# Fitting a minibinder to an Rrf2 family regulator

How can a small protein grip a surface where oily side chains lie beside charged ones? Covering hydrocarbon is favorable, but taking a charge out of water is costly unless it finds a partner. The site on this target, a bacterial Rrf2 family transcriptional regulator, is mostly helical and mixes both chemistries. All structures and binding outcomes here are computational predictions, and none comes from an assay.

Target sequence (possibly one domain of the protein): MKITTRASYTVRALLDLAQNSENGRPVRLSDISLREGISHAYLEQLFNQLKRVGVVKGKKGPGGGYVLSLPLGEILMGNVIRAVEGDEKLFLCTEETVGEDSCRRYSYCTTHHLWERLSSRVHEFLNSITLADLLRDAGYPGKGEERRNAENLS

Starting binder, 94 residues: PTKEEVIEEVEKALDDLEELIEIADVEELEDVKDIIIQYLHLLAALGKMYGVDLKKLFKKRIKRFKKLFKKRLDDESYKMIKEDLDDTMKDITQ

Backbone model:
């Protein structure tokens, strides 16, 4: 089952990148892989898709890696998830893998309005969430690194 | 959004999925099941992003989905759908 894994890994990888690219330094996918426990090859796939939609930018050569291409408040989670899930459709009537059969069945499909409502609800909700929101509210979730240094200020 | 707002939106989505099972034609129910599974994974990912524990909610609602499917399908068709929903519940509640 790949859809939940893609969304979860994508958000975790972007959070990791945002947390570790202070001063605009590129972050290596190998470092994200180590910290988050996501295979390097899988991160390459995710980041290629994120690059296509302008969320991240690659830097070549020694000291290279990835940086964010947009301000944190402009990275919308609905757009991020859509980018890595590909052309996945939440509508039966417009699903390409079902083709014209979904469209031909519209007159028999009584659920079209529910699908539109469900898809719109989820999409609008996801696009109300920015990467900035996730960093602020969660305090760097899923990293294992904590603010316990504040107690001793190490 | 707050964790409460995340939970509310997930509950609204699950309500829509239940309604879908109730109003779809019987011949559409396998397609409905496939789409429900996709949405369940999406909603689970949303919960993970916000650190919201949705395990009890998903277990309760998937049990309800199975009950609704069982009312509308013969035993053989229901068995296949039940297995897919049970597998999904394991995937999204781990």
């Amino acid at each position: 089952m790949k859809i939940t894994t893609r969304a979860s890994y994508t958000v975790r990888a972007l959070l990791d990148l945002a947390q570790n690219s202070e001063n605009g330094r590129p972050v290596r996918l190998s470092d994200i892989s180590l910290r988050e426990g996501i295979s390097h090859a899988y991160l390459e796939q995710l980041f290629n898709q994120l690059k296509r939609v302008g969320v991240v930018k690659g830097k070549k050569g020694p000291g290279g890696g990835y940086v964010l291409s947009l301000p944190l408040g402009e990275i919308l989670m609905g757009n991020v998830i859509r980018a890595v899930e590909g052309d996945e459709k939440l509508f039966l009537c417009t699903e390409e893998t079902v083709g014209e059969d979904s469209c031909r069945r519209y007159s028999y499909c009584t659920t079209h309005h529910l699908w539109e409502r469900l898809s719109s609800r989820v999409h609008e909700f996801l696009n109300s969430i920015t990467l900035a929101d996730l960093l602020r509210d969660a305090g760097y979730p899923g990293k294992g690194e904590e603010r316990r240094n504040a107690e001793n200020l190490s | 959004p707050t964790k409460e707002e995340v939970i509310e939106e997930v509950e609204k989505a699950l309500d829509d999925l239940e309604e879908l099972i109730e109003i779809a034609d019987v011949e559409e129910l396998e397609d409905v099941k496939d789409i429900i599974i996709q949405y369940l994974h999406l909603l689970a990912a949303l919960g993970k992003m916000y650190g919201v524990d949705l395990k009890k909610l998903f277990k309760k609602r998937i049990k309800r989905f199975k009950k609704l499917f069982k009312k509308r399908l013969d035993d053989e068709s229901y068995k296949m759908i039940k297995e897919d929903l049970d597998d999904t519940m394991k995937d999204i509640t781990q």

Each mutant is built on and compared with the reference, the best design so far. Target residues are labelled as such, and all others are the binder's.

## D31N

Problem: Does D31N reduce predicted binding?

Solution: No, it holds. D31, in helix 2, forms a salt bridge with target R105, whereas neutral N31 finds no lasting partner. The bridge appears dispensable, and the reference is unchanged.

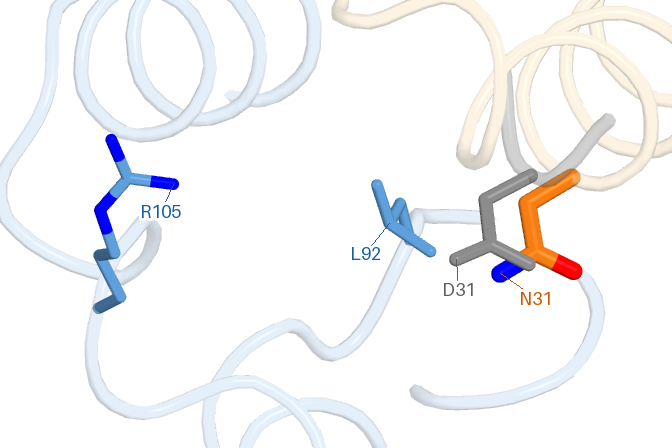
D31N near target L92 and R105, with the old side chain gray, the new one orange and target residues blue. These views use one predicted model apiece and draw its polar contacts as dashes; the text goes by what most predictions agree on, which may be fewer bonds.

## L20A + Q38L

Problem: Assume L20A + Q38L is introduced. Is binding predicted to drop?

Solution: No, it stays about level. In helix 1, L20 rests against target T111, L114 and W115, while alanine keeps only the tryptophan. Position 38, in helix 2, only grazes the target with either side chain. V32 gains contact with target W115, perhaps offsetting the loss. The reference stands.

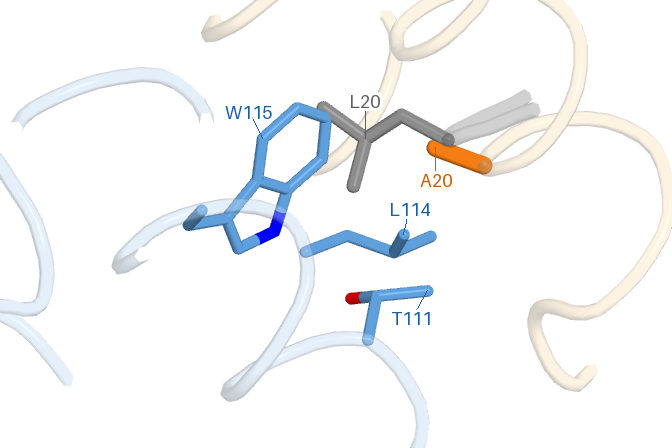
L20A beside target T111, L114 and W115.

## A13I

Problem: Assess whether A13I damages predicted binding.

Solution: It doesn't; predicted binding improves greatly. A13, in helix 1, scarcely reaches target L118 and R121. Isoleucine nestles against target R121, V122 and F125, probably filling a hydrophobic space that alanine leaves open. V10 also meets target F125 and Q38 meets target I3, while the D31 salt bridge disappears. This mutant becomes the reference.

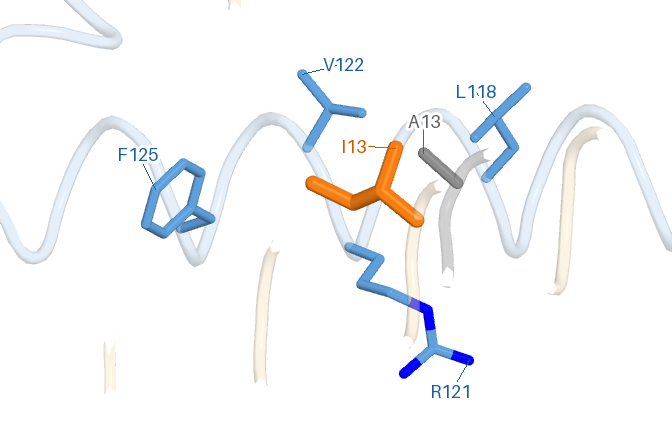
A13I among target L118, R121, V122 and F125.

## L46I + M49A

Problem: Does L46I + M49A weaken binding in the model?

Solution: No, it strengthens it. In helix 2, L46 touches target L126, and isoleucine adds target V11 and F125. Shortening M49 trades target S8 and V11 for L134. Farther away, Q38 gains hydrogen bonds to target T5, while Y39 loses one to the backbone of target L90. The helix may sit more snugly, though neither substitution can be credited alone. Both enter the reference.

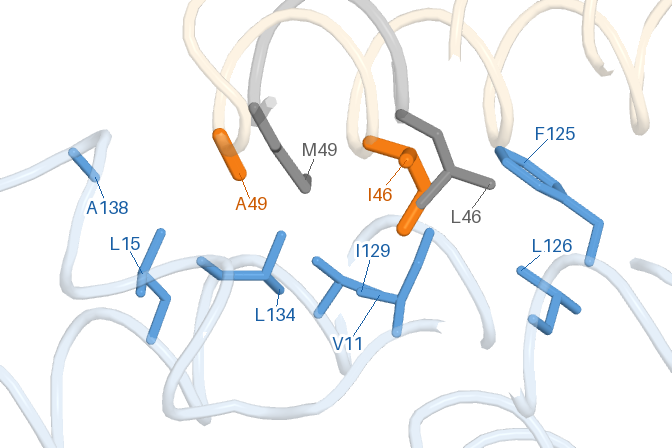
L46I + M49A near target V11, F125, L126 and L134.

## L43S + I46F

Problem: Suppose L43S + I46F is introduced. Is binding expected to drop?

Solution: Yes, sharply. L43 only brushes target F125, and serine has no stable contact. F46 keeps the isoleucine's partners and adds target M77, I129 and L134, but Y39 loses its hold on target M1, I3 and L118. The ring may displace helix 2, or serine may weaken the binder's own core. Neither is kept.

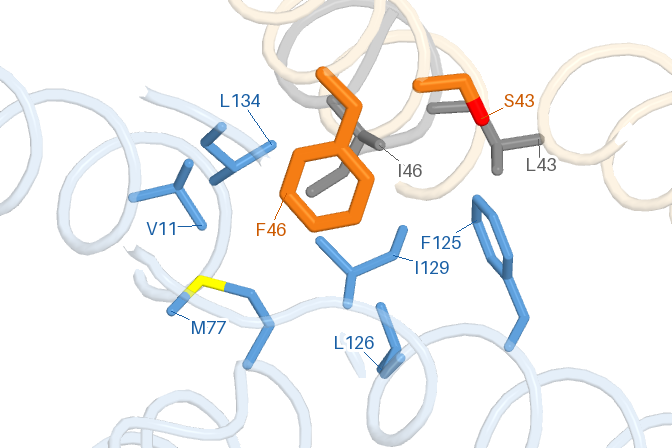
L43S + I46F with target V11, M77, F125, L126, I129 and L134.

## D25P

Problem: Assess whether D25P harms modelled binding.

Solution: It doesn't; modelled binding is stable. Position 25 lies in the loop between helices 1 and 2, and neither residue engages the target consistently. The loop seems to tolerate proline's rigidity. The reference is unchanged.

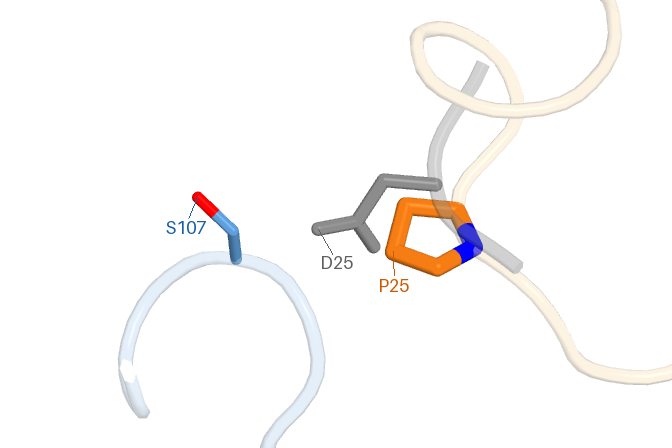
D25P near target S107.

## G51K

Problem: Does G51K reduce predicted binding?

Solution: No, it holds. In the loop after helix 2, glycine skims target D137 and lysine skims target G139. The new charge forms no salt bridge and probably stays in water. The reference stands.

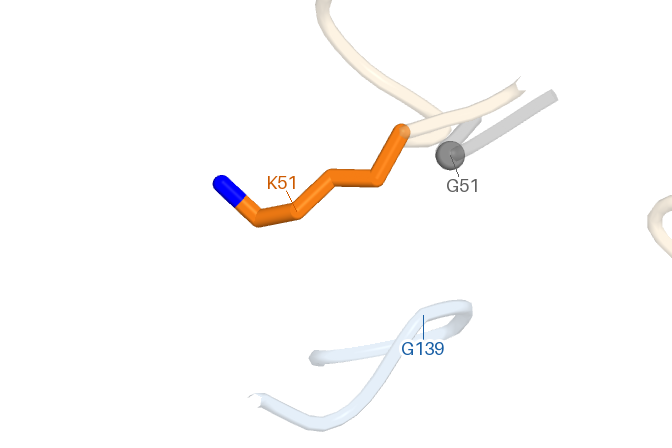
G51K near target G139.

## A24L + A45V

Problem: Assume A24L + A45V is introduced. Is binding predicted to drop?

Solution: No, it is predicted to rise. Loop residue A24 hardly reaches target T111, whereas leucine settles against it. In helix 2, A45 grazes target S8, and valine fits against target S8, V11 and R12. Q38 loses a hydrogen bond to target T5. The added hydrocarbon plausibly closes gaps, though each substitution's share is unknown. Both join the reference.

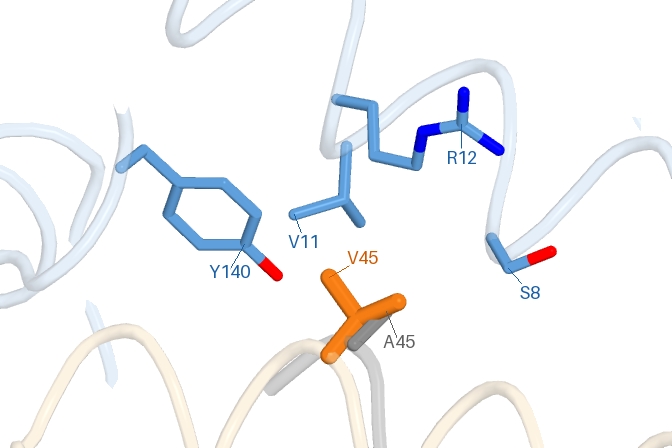
A45V beside target S8, V11 and R12.

## I35T + Q38K

Problem: Assess whether I35T + Q38K damages predicted binding.

Solution: It does; predicted binding suffers. In helix 2, I35 touches target K2, while threonine contacts target L90, L92 and W115 and hydrogen-bonds to the backbone of target K89. Replacing Q38 with lysine gives up target T4 and T5 for L90 and a salt bridge with target E85. Elsewhere, E19 loses its bridge to target R117, and V45 leaves target R12. The new polar contacts may not repay this rearrangement. Neither substitution is kept.

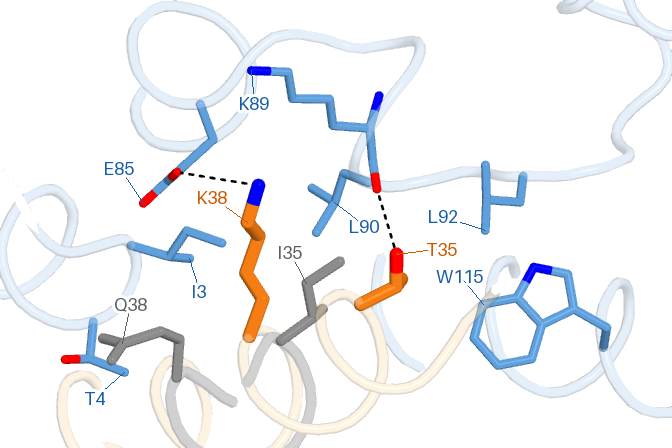
I35T + Q38K with target I3, E85, K89, L90, L92 and W115.

## Q38G

Problem: Does Q38G reduce computed binding?

Solution: No, it increases it. Q38 lies against target I3, T4 and T5 and hydrogen-bonds to the last one's backbone, whereas glycine only skims them. H41 gains target T5, and L17 loses target L118. The contacts do not readily explain the gain, though removing the side chain may let the target's N-terminal segment settle better. This mutant becomes the reference.

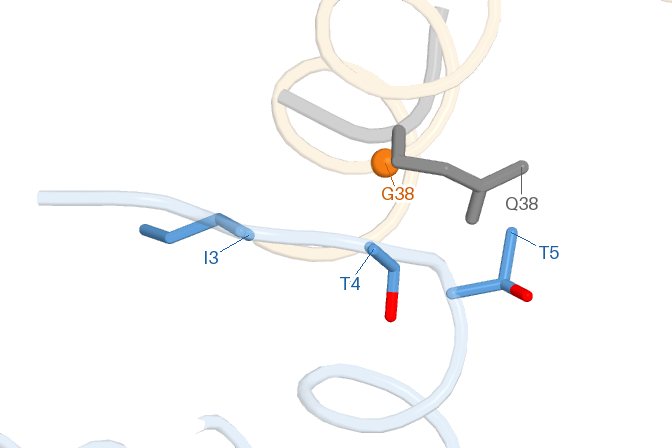
Q38G beside target I3, T4 and T5.

## I13E

Problem: Suppose I13E is introduced. Is binding expected to drop?

Solution: Yes, steeply. Glutamate retains target R121 and V122 and adds L118, but loses target F125, as does V10. It forms no salt bridge with the arginine, so an unpaired charge probably sits in a hydrophobic space. The reference keeps I13.

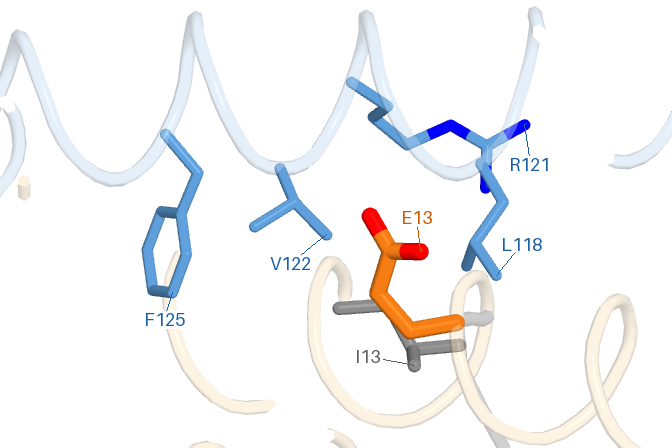
I13E among target L118, R121, V122 and F125.

## E19Y

Problem: Assess whether E19Y harms modelled binding.

Solution: It does; modelled binding weakens. E19, in helix 1, touches target L114 and forms a salt bridge with target R117. Tyrosine preserves only the leucine contact, while V10 and K12 slip from target F125 and R121, respectively. The charge pair may help position the helix. E19 stays.

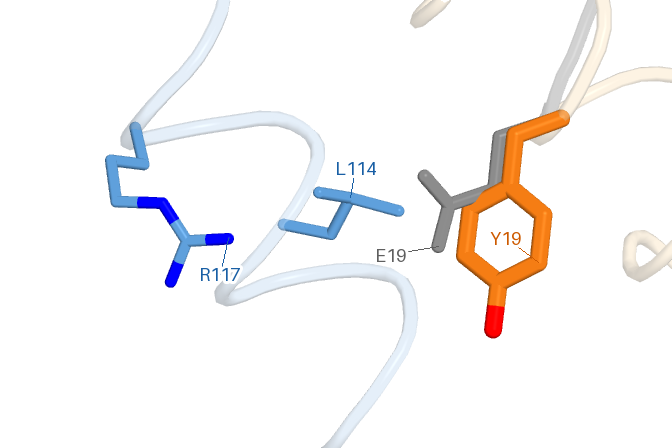
E19Y beside target L114 and R117.

## V10W + I13E

Problem: Does V10W + I13E reduce predicted binding?

Solution: Yes, it reduces it. In helix 1, tryptophan touches target F125 as valine does, but E13 contacts target L118 and V122, giving up the isoleucine's R121 and F125. E9 gains a salt bridge with target R121. The predicted loss is milder than with I13E alone, so W10 may partly compensate by keeping the target's ring covered. Neither is kept.

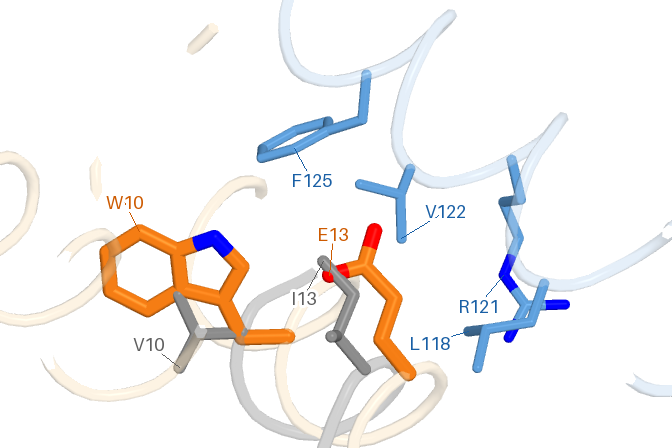
V10W + I13E with target L118, R121, V122 and F125.

## I23L

Problem: Assume I23L is introduced. Is binding predicted to drop?

Solution: No, it stays about level. At the end of helix 1, I23 leans on target T111 and L114, which leucine only brushes. A close fit seems unnecessary at this edge. The reference is unchanged.

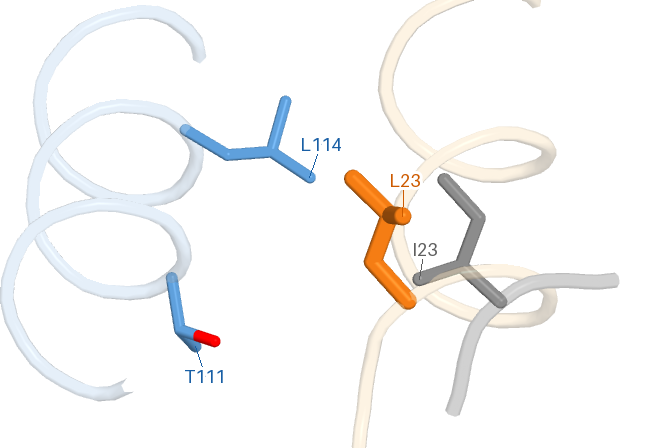
I23L beside target T111 and L114.

## E19D + Y39F

Problem: Assess whether E19D + Y39F damages computed binding.

Solution: It doesn't; computed binding is stable. D19 retains both the contact with target L114 and the bridge to target R117, suggesting that charge matters more than length. In helix 2, F39 keeps target I3 and V122 but loses target L118 and the tyrosine's hydrogen bond to the backbone of target M1. New contacts from L24 and I35 to target W115 may compensate. The reference stands.

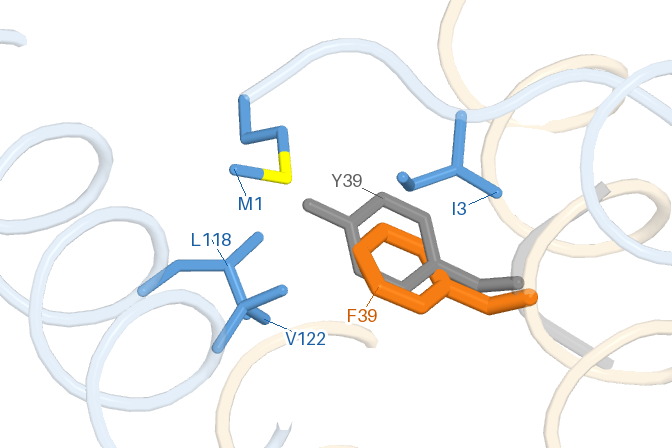
Y39F among target M1, I3, L118 and V122.

## L42F

Problem: Does L42F weaken binding in the model?

Solution: Yes, it does. L42, in helix 2, sits among target I3, A7, I81 and L126. Phenylalanine keeps these and adds target V11, but V10 loses target F125 and H41 loses target T5. The ring may be too bulky for a pocket that leucine already fills. L42 stays.

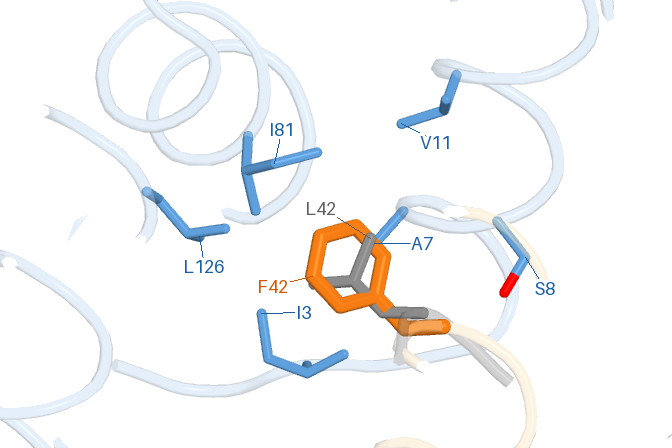
L42F among target I3, A7, V11, I81 and L126.

## What this target wants from a binder

The best design carries A13I + A24L + Q38G + A45V + L46I + M49A. It is predicted to bind far better than the start, with a confidently modelled interface.

Final binder: PTKEEVIEEVEKILDDLEELIEILDVEELEDVKDIIIGYLHLLAVIGKAYGVDLKKLFKKRIKRFKKLFKKRLDDESYKMIKEDLDDTMKDITQ

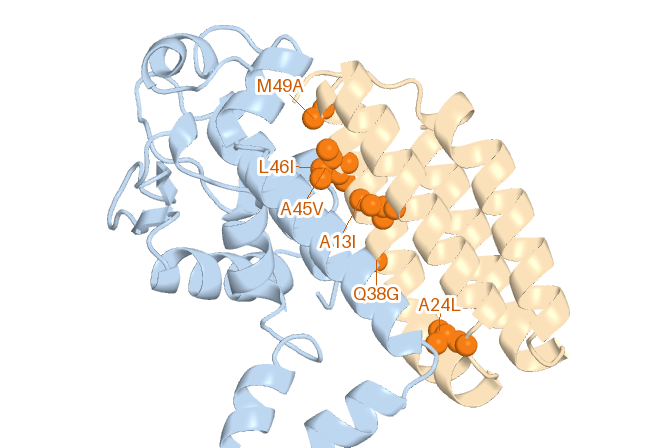
The final complex, with the target pale blue, the binder pale orange and side chains that differ from the start as orange spheres.

The predictions favor an aliphatic center. The clearest case is isoleucine at 13, against target V122 and F125. Helix 2 contributes L42, V45 and I46, along with a ring at 39 whose hydroxyl appears optional. Glycine is favored at 38, beside the target's N-terminus. L24, V45, I46 and A49 are supported only in the pairs in which they arrive.

At the rim, the predictions favor an acid at 19 facing target R117, while D16, never varied, bridges target R117 and R121. Positions 23, 25, 31 and 51 tolerate the substitutions tried.

The models advise against glutamate at 13, tyrosine at 19, phenylalanine at 42, and the pairs L43S + I46F and I35T + Q38K. Overall, they favor filling hydrophobic gaps without overfilling them and placing charges where they have partners.